Fitting an antibody to a bacterial tetratricopeptide repeat protein

A surface that mixes oily and charged groups poses a chemical problem: a binder must cover the nonpolar side chains without burying polar ones unpartnered. The site on this bacterial tetratricopeptide repeat protein was such a surface, with methionines and aromatic rings on short helices and an acidic, glycine-containing turn beside them. All structures and binding effects here were computational predictions, with no experimental measurements behind them.

Target sequence: MSVAELYETGFQARCDGKYGYAKMMFESILGQEPNHADAQWQMGLIQGFEGDFDGSIATLQKVVDANPAHIHARYDLGMTQMMLGMDEEACAHFHEVLRQDPSHEKAKQQIAYCG

Starting antibody Fv: VH: EVQLVESGGGLIQPGGSLRLSCAASGLTISKLAMSWVRQAPGKGLEWVSVIFDSGRTRYADSVKGRFTISRDNSKNTLYLQMNSLRAEDTAVYYCARHAWFGMSWGQGTLVTVSS VL: DIQMTQSPSSLSASVGDRVTITCQASQDIVLYLNWYQQKPGKAPKLLIYDADTLQTGVPSRFSGSGSGTDFTFTISSLQPEDIATYYCQQSFSRSFTFGQGTRLEIK

A model of the two together, with the target as the first chain:
Amino acid sequence: MSVAELYETGFQARCDGKYGYAKMMFESILGQEPNHADAQWQMGLIQGFEGDFDGSIATLQKVVDANPAHIHARYDLGMTQMMLGMDEEACAHFHEVLRQDPSHEKAKQQIAYCG
Amino acid sequence: EVQLVESGGGLIQPGGSLRLSCAASGLTISKLAMSWVRQAPGKGLEWVSVIFDSGRTRYADSVKGRFTISRDNSKNTLYLQMNSLRAEDTAVYYCARHAWFGMSWGQGTLVTVSS
Amino acid sequence: DIQMTQSPSSLSASVGDRVTITCQASQDIVLYLNWYQQKPGKAPKLLIYDADTLQTGVPSRFSGSGSGTDFTFTISSLQPEDIATYYCQQSFSRSFTFGQGTRLEIK
């Protein structure tokens, strides 16, 4: 399967709650393209949905460090950090999301808290 | 396949102690946020406690100082030590993977506190 | 602890009705609000997370909205299988409290 086909299959599997299968698809992508930002992002999401918050943060941090323009991963990183009480780090990410995309509605709501 | 099996419930007198266990399979509890949630007969859900992968713990005000959440990573088992039990602690106690969408709940174990 | 207050505590409605349940937090919880469905003898099932995002496989008749302290859960056209107790739950500040629940019955 191509990287594009693996990604679509993995994405649908994650949306269906089939996290084991989804991880297999994204890991196959990462075996071919170790720096594939969207596959890493999806792995970070699966970690969050499975309750591995620290793992999710670590994974998503790698995505945004290597890909500063990856808004989805940055928002999800900030959201997970906020759930863990890491307010400073989370708010810095939300500010950056809004700097890159001033129309980002959920980041606007997050910033209202960041005071 | 994720499975969570609670045990250790039973009938106990007020002031007594009980330890609940939750045997986990299909996940590694040391890498996840894990919670106890209880439901008194005919009543709503009440979050009791959480332990994060870091080992950090939090407790509901109603159980603080009386209950202790812990885990044995070698047995992949979560525990709830309940001391100074009161009639209002009577409930079904659920072990849960604590994620964005609280996915994996056991079937619960009943604790009855009655003279 | 953050107190979550649901309204109403119980509700009877007919098949096809629009049903609305509200949840109020004792402090600002931003978007960190989930909705669960619990049927008798079953563990709770997540329907909505992050205030307005449908969990995979949840029918589109379910929706959520709100932010800050005031949140709303809606069933656009009640179906017989929607008979359950519904709970809101905050996931802010590491103390993950539930509302008291709303029992939904068919008239």

Antibody residues carry the label VH or VL and are numbered sequentially along each chain; unlabelled residues belong to the target. Each trial was compared with the working design, the best up to that point, which was initially the starting Fv.

Applied to the working design, VL Tyr32Val was predicted to disfavor binding. The tyrosine, in CDR-L1, had rested against Met79, Met82 and Met83 and hydrogen-bonded to Gln110. Valine has neither its reach nor its hydroxyl, but the variant could not be docked with confidence, so that explanation remained tentative.

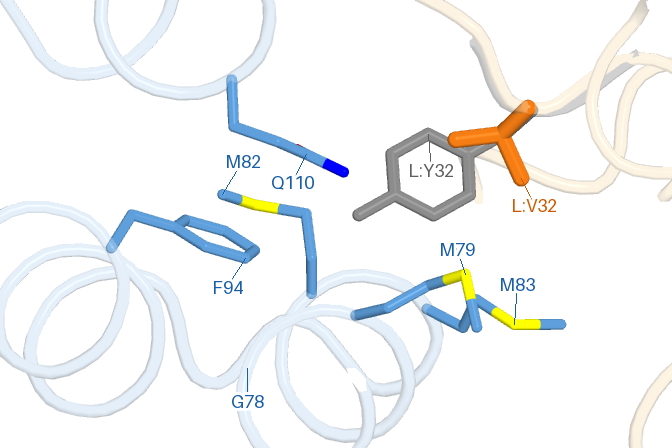
VL Tyr32Val laid onto the earlier pose near Met79, Met82, Met83 and Gln110, with the old side chain gray, the new one orange and target residues blue. In every panel, a dashed line is a polar contact in that particular model; the description keeps to bonds found in a majority of the models.

When VH Ser54Lys + VH His98Gln + VL Ile29Arg was introduced, predicted binding improved greatly. VH Lys54, in CDR-H2, settled against Asp54, which the serine had only grazed. VL Arg29, in CDR-L1, reached Tyr113, whereas the isoleucine had made no lasting contact. VH Gln98, in CDR-H3, stayed at the fringe of Gly51 and Phe53. Added positive charge plausibly suited the acidic target, although no single mutation could be credited. All three entered the working design.

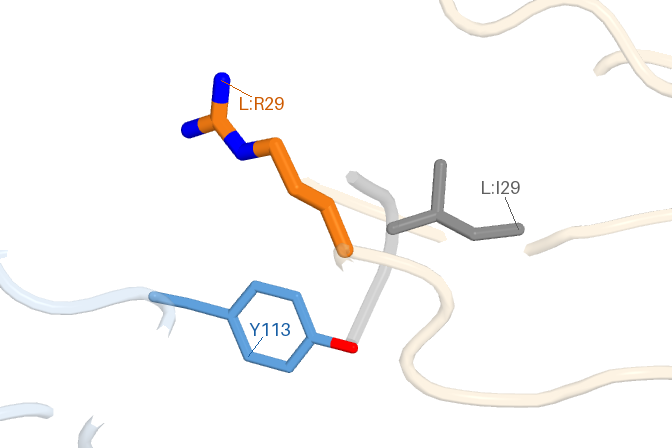
VL Ile29Arg beside Tyr113.

With VL Arg29Asp, the antibody likely ranked far below the working design as a binder. Aspartate still lay against Tyr113 and added a hydrogen bond through the backbone, while VL Asp50 gained a salt bridge to Lys106 and VL Leu31 lost Met83. These contacts hardly explained so large a drop; bringing negative charge toward an acidic protein may have been the cost.

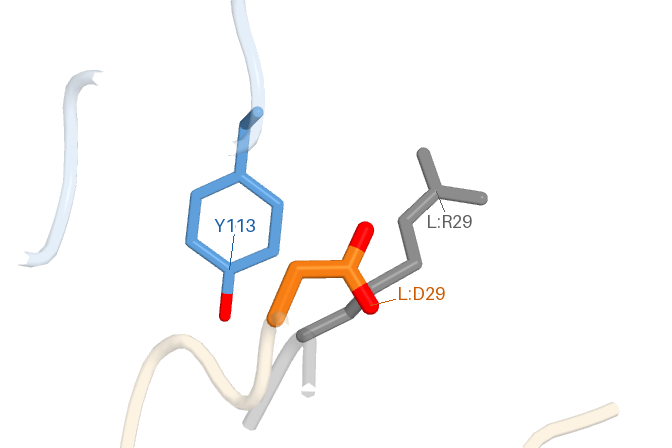
VL Arg29Asp beside Tyr113.

Swapped into the working design, VH Phe101His boosted predicted binding. This CDR-H3 position leaned on Phe49 before and after, and a backbone hydrogen bond appeared between VL Ser93 and Met82. A more polar side chain may have suited this spot while preserving the packing. The histidine was carried forward.

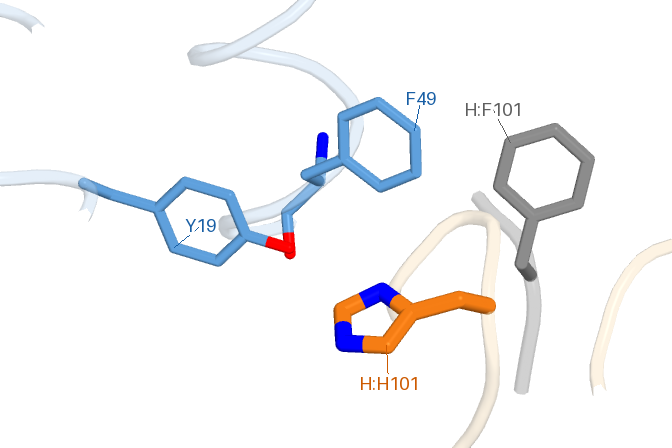
VH Phe101His with Tyr19 and Phe49.

The VH Arg97Gln change hurt computed binding badly. The arginine, at the base of CDR-H3, had only brushed Glu50, and glutamine hydrogen-bonded to that residue's backbone. However, VH Leu32 lost Asp52, VL Asp28 lost its hydrogen bond to Tyr113, and VL Leu31 left Met83. Arginine probably supplied electrostatic attraction or loop support, neither of which requires close contact with the target.

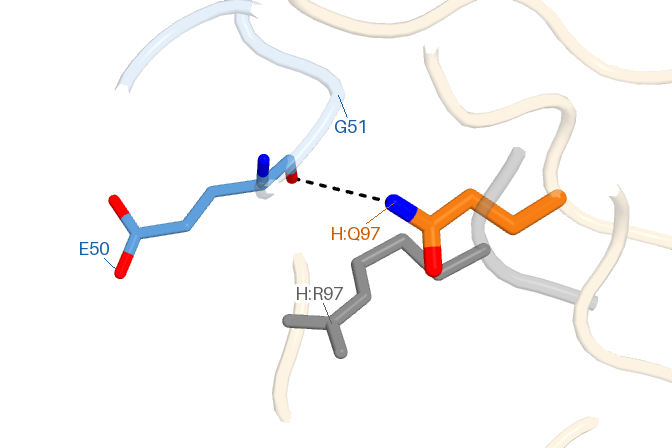
VH Arg97Gln near Glu50 and Gly51.

Applied to the working design, VL Ser93Gly disfavored binding in the model. This CDR-L3 position kept its backbone hydrogen bond to Met82, and VH His101 gained contact with Tyr19, so the contacts did not account for the decline. Glycine may have made the loop more flexible and costlier to order.

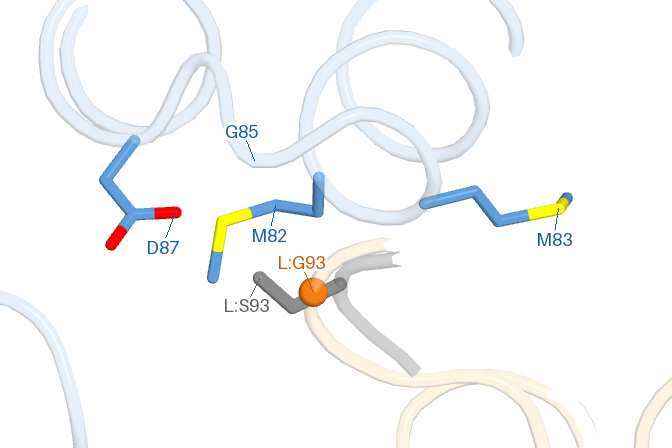
VL Ser93Gly near Met82, Met83, Gly85 and Asp87.

When VL Ser93Ile was introduced, predicted binding declined. The bond to Met82 disappeared and isoleucine merely skimmed Met83. Contacts shifted elsewhere, with VH Phe52 gaining Met83 and VH Trp100 losing Leu45. Together with the glycine result, this suggested that serine shaped the loop without crowding it, and it stayed.

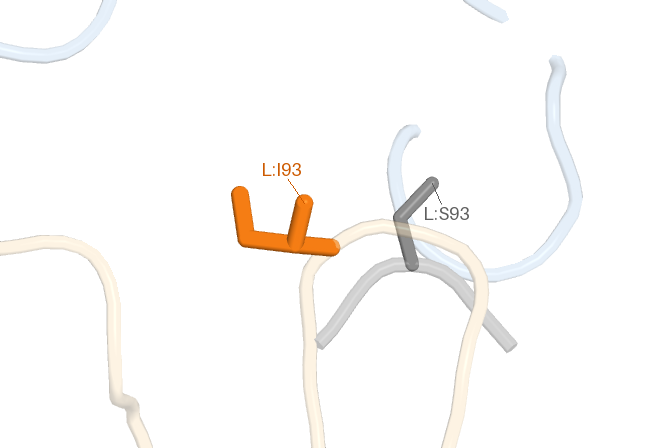
VL Ser93Ile, with the old binder laid onto the new pose and no target residue close enough to be drawn.

With VH Ala99Val, the antibody was expected to bind far less well than the working design. The CDR-H3 alanine had sat lightly against Gly48, Phe49, Glu50, Gly51 and Phe53. A branched side chain may not have fitted so near that turn, but the variant's placement was too uncertain to confirm a clash.

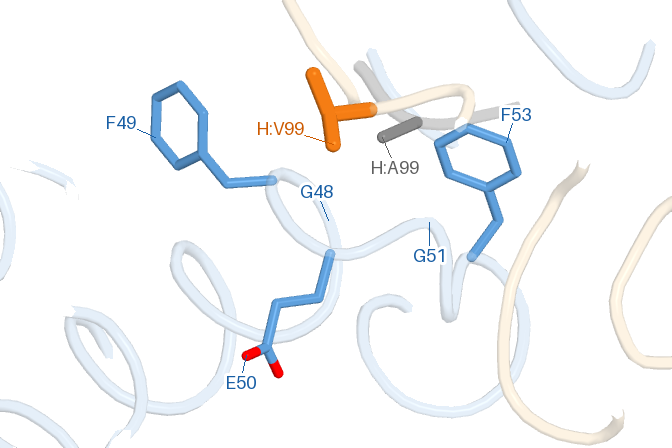
VH Ala99Val beside Gly48, Phe49, Glu50, Gly51 and Phe53.

Swapped in, VL Arg29Leu left predicted binding about the same. Leucine gave up the Tyr113 contact, while VH Trp100 traded Leu45 for Met79 and VH His101 gained a hydrogen bond to Tyr19. Arginine was retained but appeared dispensable, so the earlier aspartate penalty probably came more from adding an acid than from removing a base.

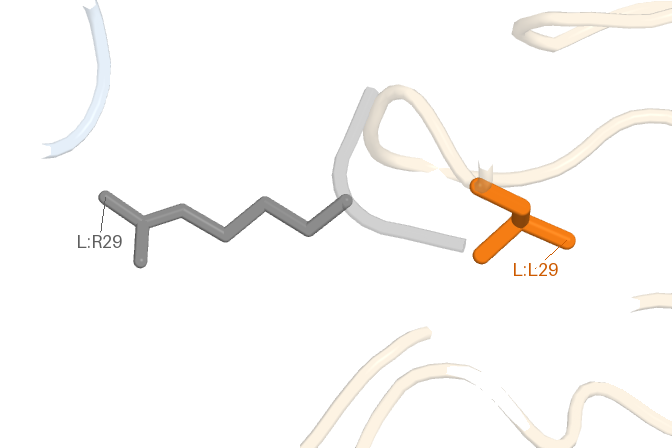
VL Arg29Leu, with the old binder laid onto the new pose and no target residue near enough to show.

The VH Phe52Tyr change hurt modelled binding severely. The CDR-H2 ring still packed against Phe53 and Leu84, and tyrosine added a hydrogen bond to the Met83 backbone. Yet the antibody shifted on the target, and VH Leu32 lost Asp52 while VL Leu31 lost Met82. Accommodating the hydroxyl apparently cost more than its bond returned.

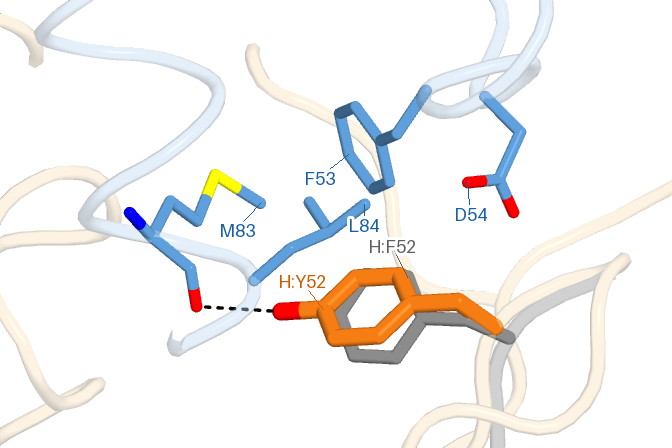
VH Phe52Tyr among Phe53, Asp54, Met83 and Leu84.

Applied together, VL Tyr32Arg + VL Tyr49Asp + VL Arg94Ser were predicted to disfavor binding. VL Arg32 abandoned Met79 and Met83 and only grazed Phe49. The framework position VL 49 had no stable contact in either form. VL Ser94, in CDR-L3, hydrogen-bonded to the Met83 and Leu84 backbone but lacked the arginine's packing on Leu84. Lost nonpolar contact was a plausible cause, though the mutations' effects could not be separated.

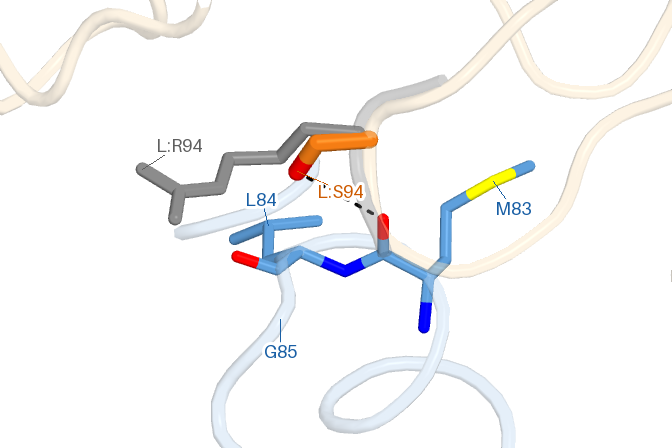
VL Arg94Ser beside Met83, Leu84 and Gly85.

When VL Tyr32Leu was introduced, computed binding fell steeply. Leucine held Met83 but lost Met79, and VH Arg56 came away from Leu84. Read alongside the valine result, this implied that hydrophobicity alone was insufficient here. A broad aromatic face, which pairs well with methionine sulfur, seemed the better match.

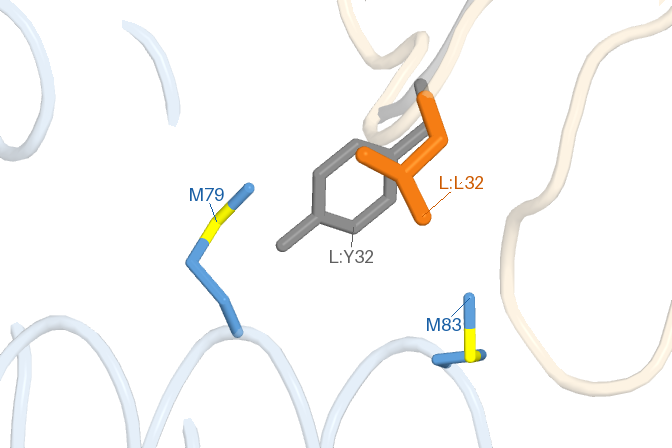
VL Tyr32Leu with Met79 and Met83.

With VH His101Arg, the antibody likely ranked alongside the working design as a binder. Arginine kept Phe49 and also reached Tyr19, amid gains and losses elsewhere. Its flat, polar tip can lie against aromatic rings much as histidine does, which may explain the tie. Histidine remained.

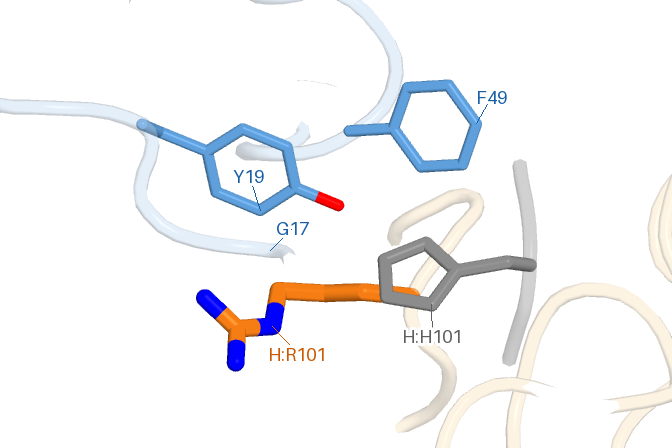
VH His101Arg near Gly17, Tyr19 and Phe49.

Swapped into the working design, VL Leu31Asn strongly boosted predicted binding. The CDR-L1 leucine had touched Met79, Met82 and Met83, whereas asparagine kept only Met79. Meanwhile VH His101 moved from Phe49 to pack against and hydrogen-bond with Tyr19, VL Gln27 reached Tyr113, and VL Tyr32 left Met79. The local contacts did not explain the gain, but a compact polar residue may have let the loops seat better. The mutation was carried forward.

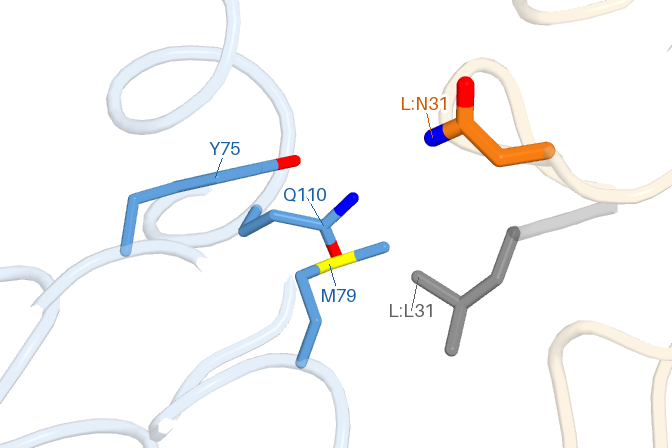
VL Leu31Asn near Tyr75, Met79 and Gln110, with the old binder laid onto the new pose.

The VH Asp53Lys + VH His101Gly + VL Gln27Ile change hurt predicted binding greatly. In CDR-H2, VH Lys53 replaced an aspartate's like-charge approach to Asp52 and Asp54 with a salt bridge to Asp52, but lost the packing and hydrogen bond to Asp54. VH Gly101 gave up the Tyr19 hydrogen bond, VL Ile27 in CDR-L1 lost Tyr113, and VL Arg29 stopped bonding to Gln110. The new ion pair apparently could not offset these losses, though no one mutation could be blamed.

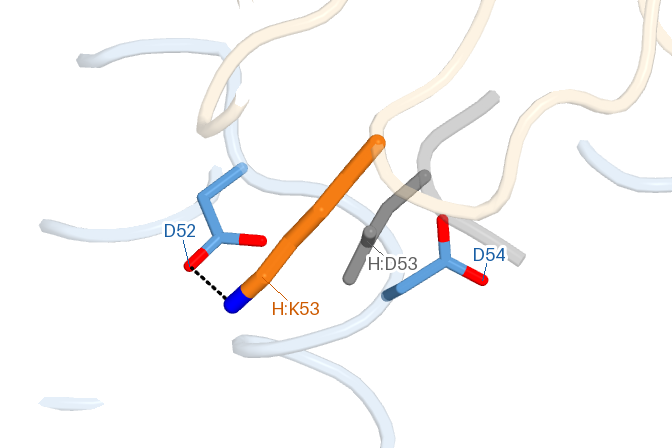
VH Asp53Lys beside Asp52 and Asp54.

The best design overall therefore carried VH Ser54Lys + VH His98Gln + VH Phe101His + VL Ile29Arg + VL Leu31Asn. It had a confidently modelled interface and was predicted to bind far better than the starting Fv.

Final sequence: VH: EVQLVESGGGLIQPGGSLRLSCAASGLTISKLAMSWVRQAPGKGLEWVSVIFDKGRTRYADSVKGRFTISRDNSKNTLYLQMNSLRAEDTAVYYCARQAWHGMSWGQGTLVTVSS VL: DIQMTQSPSSLSASVGDRVTITCQASQDRVNYLNWYQQKPGKAPKLLIYDADTLQTGVPSRFSGSGSGTDFTFTISSLQPEDIATYYCQQSFSRSFTFGQGTRLEIK

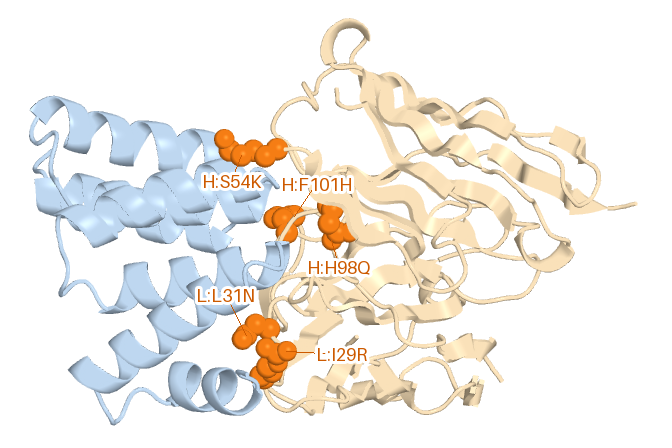
The final complex, with the target pale blue, the binder pale orange and the side chains that differ from the start as orange spheres.

The predictions favored an aromatic center held close to the target's backbone. VH Trp100, which was never varied, covered Gly48, Phe49, Phe53, Thr80 and Met83, and VH Ala33 hydrogen-bonded to Gly51. Around these, the preferred residues were a hydroxyl-free ring at VH 52 against Phe53 and Leu84, tyrosine at VL 32, finally against Phe49, and small side chains at VH 99 and VL 93, namely alanine and serine.

Toward the edges, the predictions favored polar side chains: asparagine at VL 31 beside Met79, histidine or arginine at VH 101 near Tyr19, and arginine at VH 97 near Glu50. VH Lys54 by Asp54 and VL Arg94 by Asp87 matched the acidic rim, although neither was tested alone. The changes to avoid were an acid at VL 29, aliphatic replacements at VL 32, extra bulk at VH 99 or VH 52, glycine or isoleucine at VL 93, and loss of the arginine at VH 97. A new hydrogen bond or salt bridge did not improve predicted binding in variants that also gave up the surrounding fit.